# Side-chain swaps in a nanobody against a Rufibacter lipoprotein-sorting protein

The target is the outer membrane lipoprotein-sorting protein from Rufibacter.

Target sequence: MRLILFLLLFSGSLLSLKCQQNAPATENSTADPKAAAIAQNVMEALGGQEGWDNTRYLAWTFNNQYHVWDKKTNDLRYERGDSLVVIYNLDNKEGQVFLRGTQVTDTATANPILRRMYPAWANNSYWLLMPYKLQDPGVTLAYVGEGKTQAGAPAEILQMTFSKVGVTPENKYLVAVDKQSNLITEWSYFSKYTDDTATFTRPWTNYQRYGDILLSSGRSTDPADRVNIRDIAVPASLPAEVFKSPTPLDRSRIK

Starting nanobody, numbered sequentially rather than by an antibody scheme: EVQLVESGGGLVQPGGSLRLSCAASGFTFSSYDMSWVRQAPGKGLEWIGRIRRNGSAKYNPSLKSLVTISRDNSKNTLYLQMNSLRAEDTATYYCARVDPDYDDDLSPLGNIDYWGQGTTVTVSS

All structures and changes in binding described here come from computation, not experiment.

## Trial 1: Tyrosine for Asp104, proline for Asn111

Tyrosine in place of Asp104 and proline in place of Asn111 are together predicted to weaken binding. Both lie in CDR3, the binder's third hypervariable loop, which loses a negative charge and gains a backbone constraint. Neither the start nor the variant docks reliably, so contacts cannot explain the result. The start remains the working design.

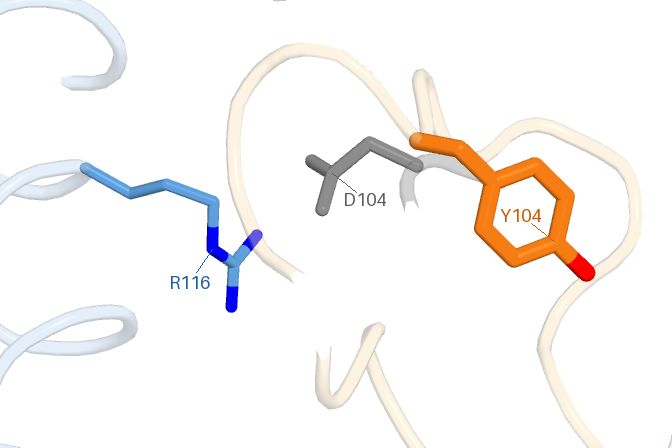
Tyrosine in place of binder Asp104, with target Arg116; in the close-ups, old side chains are gray, new ones orange and target residues blue. Each close-up shows one of several predicted models, with close polar atoms joined by dashes; the text goes by what most predictions agree on, which may be fewer bonds.

## Trial 2: Lysine for Gly110, leucine for Tyr114

With lysine in place of Gly110 and leucine in place of Tyr114, predicted binding is reduced. CDR3 acquires a long, positively charged side chain and gives up an aromatic ring. Its position on the target stays uncertain, and neither swap is kept.

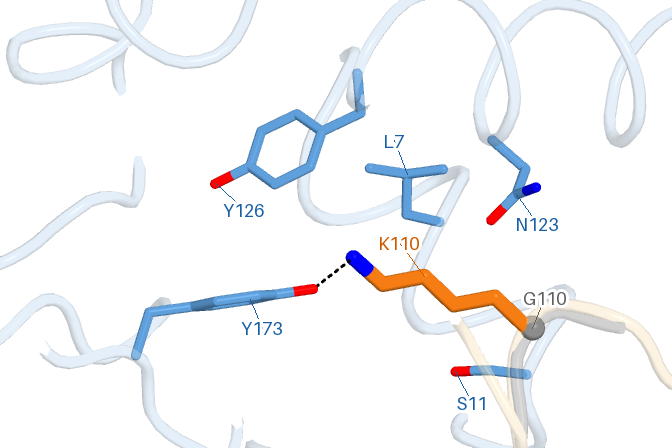
Lysine in place of Gly110, with the old binder laid onto the new pose and target Leu7, Ser11, Asn123, Tyr126 and Tyr173 drawn.

## Trial 3: Glutamate for Pro100, glycine for Asp104

Glutamate in place of Pro100, paired with glycine in place of Asp104, is predicted to be deleterious. Both swaps could loosen CDR3 and make it costlier to order, though there is no dependable model of the complex to support this. The working design stands.

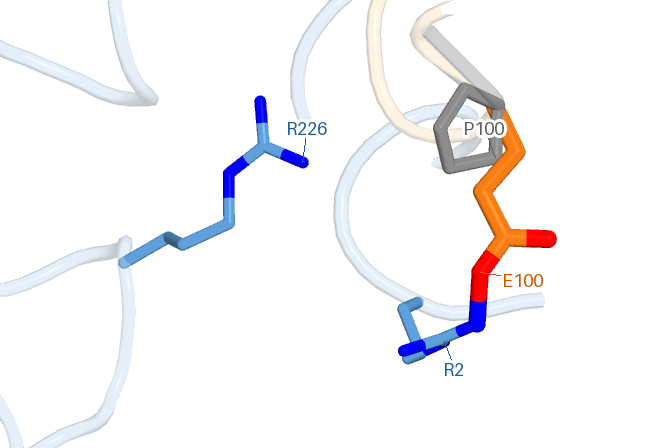
Glutamate in place of Pro100, with target Arg2 and Arg226.

## Trial 4: Glycine for Pro100, tyrosine for Leu106

Glycine in place of Pro100 and tyrosine in place of Leu106 leave predicted binding essentially unchanged. A freer backbone and an added ring still give CDR3 no definite seat on the target, and the start is retained.

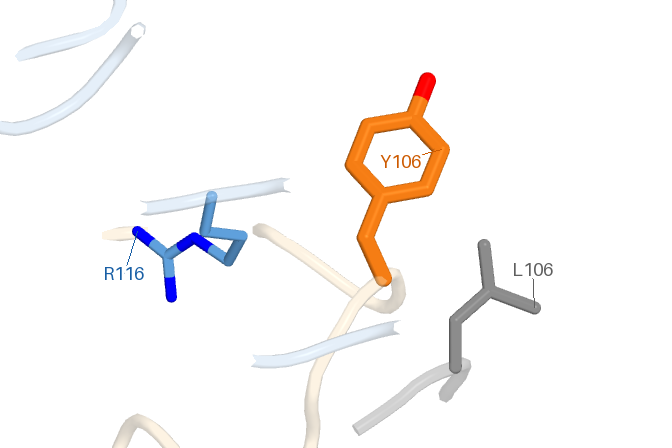
Tyrosine in place of Leu106, with target Arg116.

## Trial 5: Phenylalanine for Tyr102, glutamate for Leu106

Phenylalanine in place of Tyr102 and glutamate in place of Leu106 are predicted to strengthen binding, and the variant becomes the working design.

The binder now settles into a defined position. In CDR3, Phe102 lies against target Gln65 and Arg80, while Glu106 forms a salt bridge with target Arg115. A ring without a hydroxyl may be easier to bury, and a carboxylate complements arginine as leucine cannot. Either swap, or both, could account for the gain.

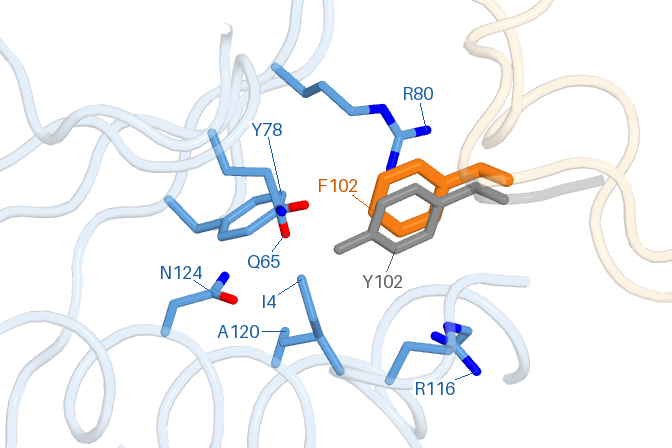
Phenylalanine in place of Tyr102, with target residues including Gln65, Tyr78 and Arg80.

## Trial 6: Glutamine for Ser107, tryptophan for Gly110

With glutamine in place of Ser107 and tryptophan in place of Gly110, predicted binding is improved. Both CDR3 swaps are carried forward.

Gly110 offers only a backbone hydrogen bond to target Arg80. Tryptophan keeps that bond and spreads its indole against target Tyr78, Arg80, Leu84, Ile113, Arg116 and Met117. Such a patch of nonpolar groups and arginines plausibly suits a broad, flat ring. Gln107 rests on target Pro112, which serine only grazes.

Elsewhere, binder Asp101 gains packing with target Asn63, and the backbone of binder Gly116 and Gln117 bonds to target Arg100. Binder Leu109 leaves target Thr109, and binder Trp115 loses its hydrogen bond to target Ser83.

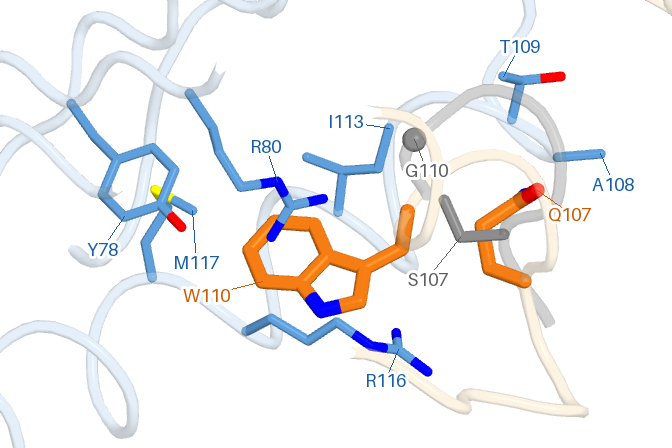
Tryptophan in place of Gly110 and glutamine in place of Ser107, with target residues including Tyr78, Arg80, Ile113, Arg116 and Met117.

## Trial 7: Threonine for Phe102, aspartate for Trp110

Threonine in place of Phe102, together with aspartate in place of Trp110, is predicted to be severely damaging and is not adopted. In the working design, Phe102 touches target Leu5, Gln65 and Arg80, and Trp110 covers the patch around target Ile113. The variant has no reliable placement. Small polar groups apparently cannot replace this aromatic packing, even when one offers a negative charge to the target's arginines.

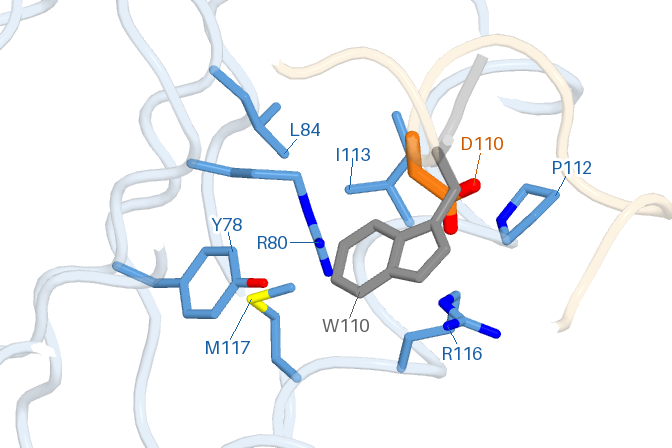
Aspartate in place of Trp110, with target residues including Tyr78, Arg80, Ile113 and Arg116.

## Trial 8: Tyrosine for Asp101, glutamate for Asp105

Tyrosine in place of Asp101 and glutamate in place of Asp105 are predicted to be beneficial as a pair, and both enter the working design.

Asp101, in CDR3, touches target Met1, hydrogen-bonds to target Asn63 and forms a salt bridge with target Arg226. Tyrosine gives up those polar bonds but packs against Asn63 and Arg226 and reaches the target's Leu3 and Phe6. Burying nonpolar surface may be worth more here than an ion pair that competes with water. Binder Gln117 loses its backbone bond to target Arg100. Neither acid at position 105 holds a lasting contact, so tyrosine is the likelier contributor, although it is not tested alone.

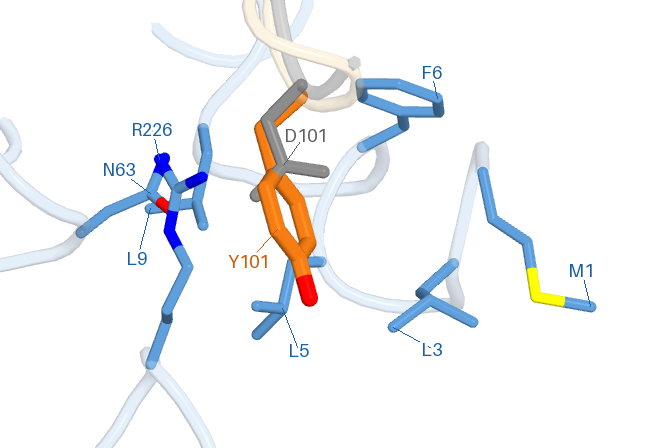
Tyrosine in place of Asp101, with target residues including Leu3, Phe6, Asn63 and Arg226.

## Trial 9: Aspartate for Tyr101, glycine for Trp110

Aspartate in place of Tyr101 and glycine in place of Trp110, both starting residues, are predicted to weaken binding greatly. One swap removes the ring on target Leu3 and Phe6, the other the ring on target Tyr78, Ile113 and Met117, and the docking becomes uncertain. The design from trial 5 docks with this same aspartate and glycine, so the missing rings may not be the whole explanation. The working design keeps both rings.

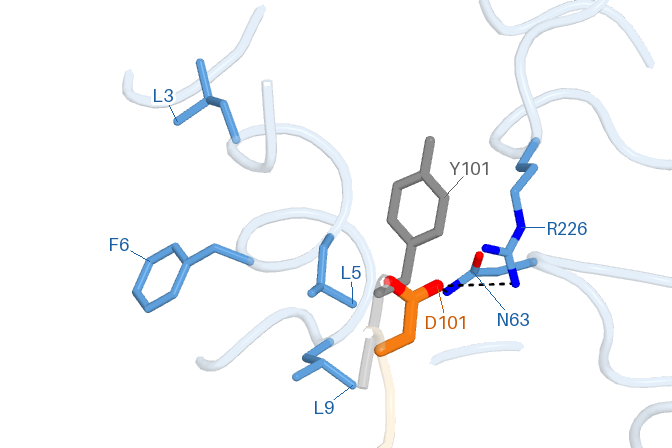
Aspartate in place of Tyr101, with target residues including Leu3, Phe6, Asn63 and Arg226.

## Trial 10: Isoleucine for Pro100, threonine for Trp110

The variant with isoleucine in place of Pro100 and threonine in place of Trp110 is far inferior by the score and is set aside. It adopts no clear binding mode. Proline contacts target Met1 and restrains the loop, while threonine is much too short to span the surface under the indole. Lost rigidity and lost packing may both matter.

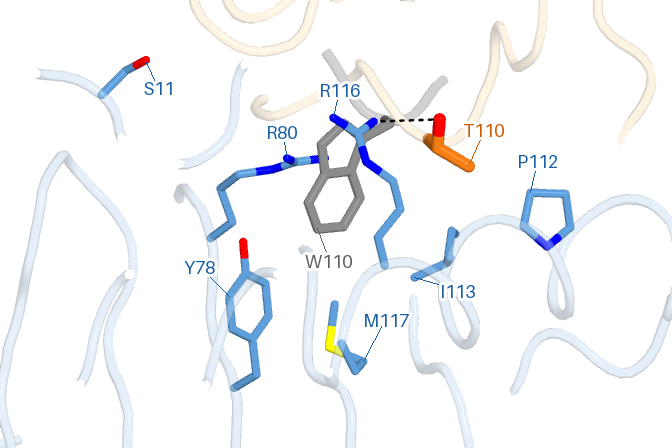
Threonine in place of Trp110, with target residues including Tyr78, Arg80, Ile113 and Met117.

## Trial 11: Glycine for Tyr101, aspartate for Tyr114

With glycine in place of Tyr101 and aspartate in place of Tyr114, predicted binding is sharply reduced, and the working design stays as it is.

Gly101 merely brushes target Arg2, Asn63 and Arg226, abandoning the target's Leu3 and Phe6. At the end of CDR3, Asp114 retains tyrosine's packing against target Gly81 and Asp82 and adds hydrogen bonds to the Asp82 backbone and target Ser83. However, it also puts a negative charge close to that of Asp82. Binder Asp113 loses its backbone bond to the same residue, while binder Asp99 gains a hydrogen bond to target Asn64. The new bonds seem too little to offset lost packing and charge repulsion.

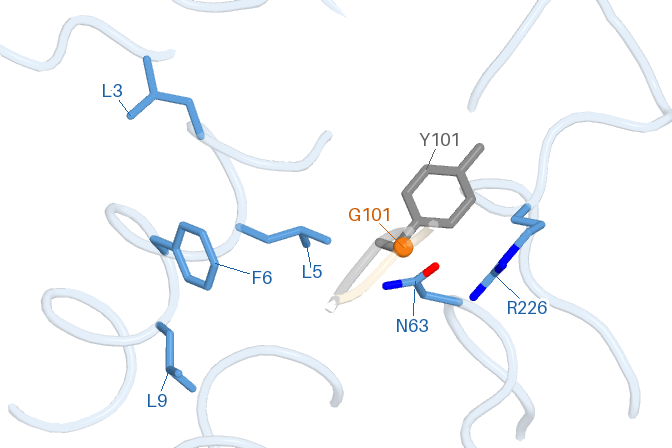
Glycine in place of Tyr101, with target residues including Leu3, Phe6, Asn63 and Arg226.

## Trial 12: Tryptophan for Asp103, glutamine for Trp110

Tryptophan in place of Asp103, combined with glutamine in place of Trp110, is predicted to be strongly deleterious and is dropped. Asp103 only skims target Phe10, whereas Trp110 is extensively packed, and the variant cannot be placed with confidence. A tryptophan elsewhere in CDR3 does not compensate here, which suggests that the ring's value depends on its location.

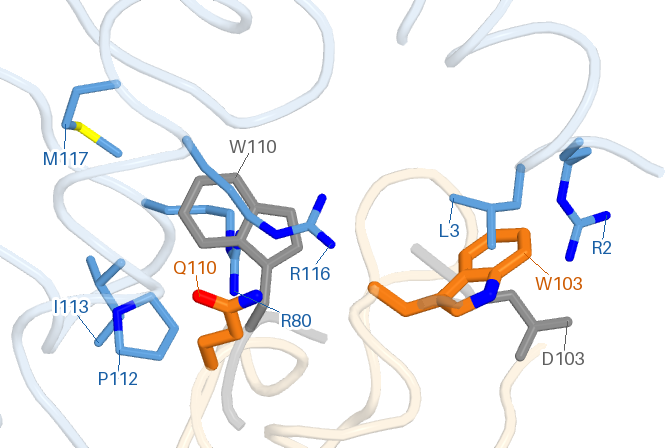
Glutamine in place of Trp110 and tryptophan in place of Asp103, with target residues including Arg2, Leu3, Arg80 and Ile113.

## Trial 13: Phenylalanine for Tyr101, leucine for Phe102

Phenylalanine in place of Tyr101 and leucine in place of Phe102 are predicted to weaken binding substantially. Neither is retained.

Phe101 still meets target Asn63 and Arg226 but no longer Leu3 or Phe6, while Leu102 keeps target Gln65 and Arg80 as partners. The binder shifts: its Asp104 packs against target Arg116 as its Gln107 withdraws, and its framework residues Leu45 and Gln117 gain contacts with target Leu99 and Arg100, respectively. The hydroxyl at 101, the flat ring at 102, or both may set the loop's fit more precisely than such conservative swaps would suggest.

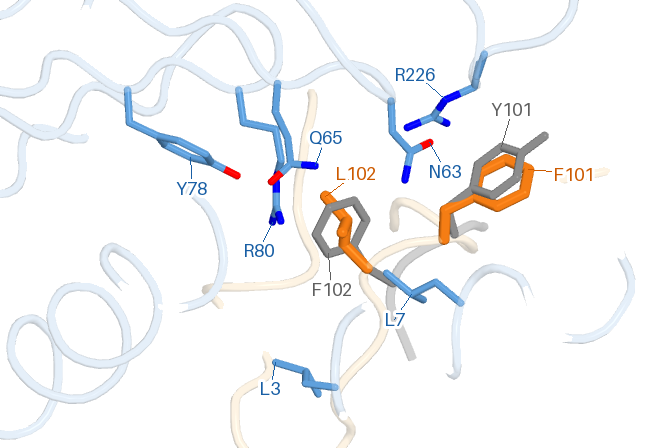
Phenylalanine in place of Tyr101 and leucine in place of Phe102, with target residues including Asn63, Gln65, Arg80 and Arg226.

## Trial 14: Proline for Arg53, asparagine for Asp99

Proline in place of Arg53 and asparagine in place of Asp99 are predicted to be highly damaging, so the working design is unchanged. Asp99, in CDR3, forms a salt bridge with target Arg226 that a neutral amide cannot reproduce. Arg53 has no persistent target contact, but proline could distort CDR2, where it sits. Either effect might explain why the variant lacks a settled position.

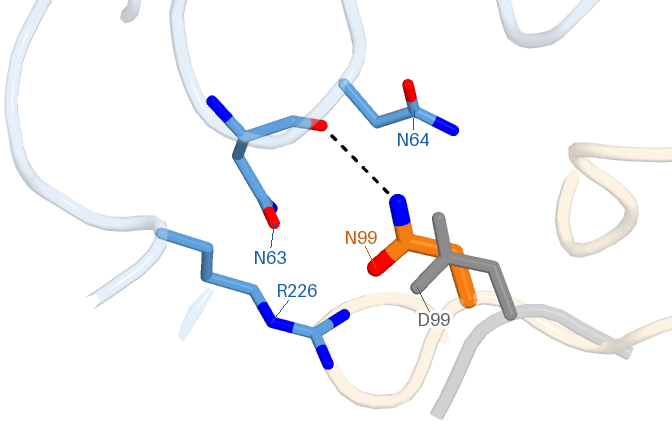
Asparagine in place of Asp99, with target Asn63, Asn64 and Arg226.

## Trial 15: Glutamine for Asp99, valine for Pro100

With glutamine in place of Asp99 and valine in place of Pro100, predicted binding is greatly reduced, and the pair is discarded. The binder loses both the charge facing target Arg226 and the proline against target Met1, and no trustworthy complex emerges. This again fits a role for the salt bridge, though Asp99 is never changed alone.

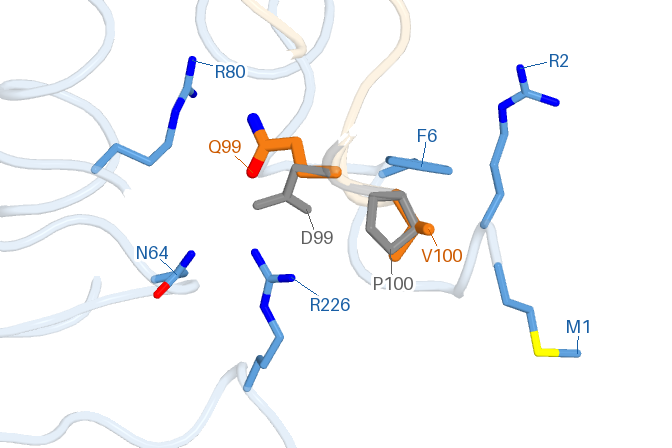
Valine in place of Pro100 and glutamine in place of Asp99, laid onto the earlier design's pose, with target residues including Met1 and Arg226.

## Trial 16: Serine for Gln107, glycine for Trp110

Serine in place of Gln107 and glycine in place of Trp110 reverse trial 6, giving a variant that is far inferior by the score and is not kept.

Ser107 stays on target Pro112 but lacks glutamine's contact with target Arg116. Gly110 preserves the backbone bond to target Arg80 and none of the indole's packing. In the binder's framework, Leu45 moves from target Thr109 to target Leu99, and Trp115 exchanges packing on that leucine for a hydrogen bond to target Ser83. Binder Asp99 also gains a bond to target Asn64. These adjustments apparently cannot replace the surface that the larger side chains bury.

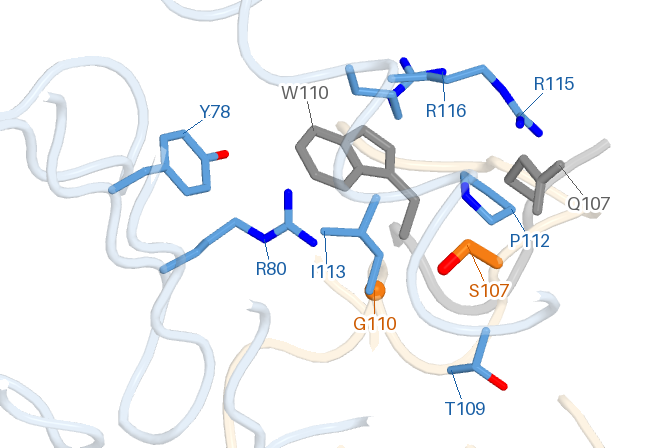
Glycine in place of Trp110 and serine in place of Gln107, with target residues including Tyr78, Arg80, Pro112 and Arg116.

## Trial 17: Arginine for Pro100 and for Asp113

Arginine in place of both Pro100 and Asp113 is predicted to weaken binding severely, and the working design stands. Pro100 touches target Met1, and Asp113 bonds backbone to backbone with target Asp82. Arginine could in principle keep that bond, but the variant's placement is unresolved. Two bulky cations may be poorly accommodated at a site already rich in arginine.

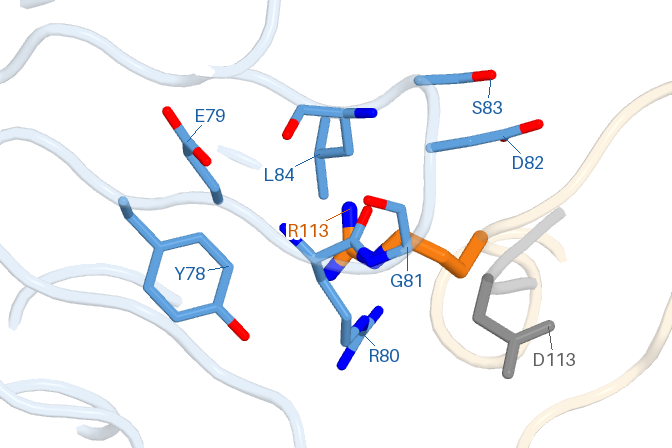
Arginine in place of Asp113, laid onto the earlier design's pose, with target residues Tyr78 through Leu84.

## The final design and what the target favors

The best design overall comes from trial 8, and its predicted binding is far stronger than that of the start. It carries Tyr101, Phe102, Glu105, Glu106, Gln107 and Trp110, and its interface is modelled with confidence.

Final sequence: EVQLVESGGGLVQPGGSLRLSCAASGFTFSSYDMSWVRQAPGKGLEWIGRIRRNGSAKYNPSLKSLVTISRDNSKNTLYLQMNSLRAEDTATYYCARVDPYFDDEEQPLWNIDYWGQGTTVTVSS

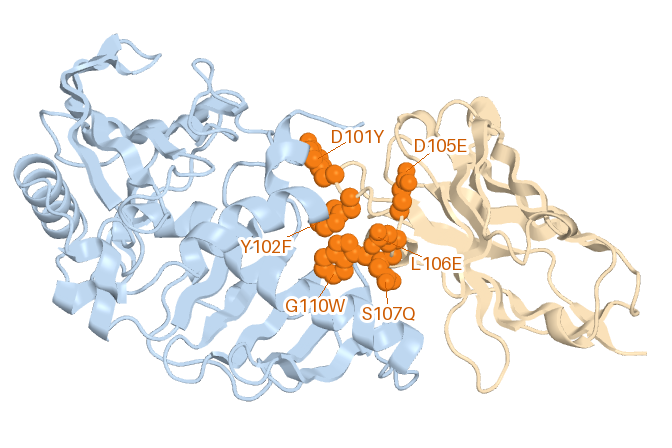
The final complex, with the target pale blue, the binder pale orange and side chains that differ from the start as orange spheres.

Because every trial pairs two swaps, preferences at single positions are inferences. The predictions chiefly favor aromatic packing by CDR3: tryptophan at 110 against target Tyr78, Arg80, Ile113, Arg116 and Met117; tyrosine at 101 against target Leu3, Phe6, Asn63 and Arg226; and phenylalanine at 102 against target Gln65 and Arg80.

Around these rings, they favor acids at 99 and 104 to pair with target Arg226 and Arg116, proline at 100 against target Met1, glutamine at 107 against target Pro112 and Arg116, and tyrosine at 114 over target Gly81 and Asp82. Binder Asp113 and framework residues Leu45, Trp115 and Gly116 add backbone bonds or packing. The case for the binder's new glutamates is weaker, since neither holds a steady contact in the final complex.

The predictions disfavor swaps that shrink the three central rings, neutralize Asp99, set an acid beside target Asp82, or bring arginines into positions 100 and 113.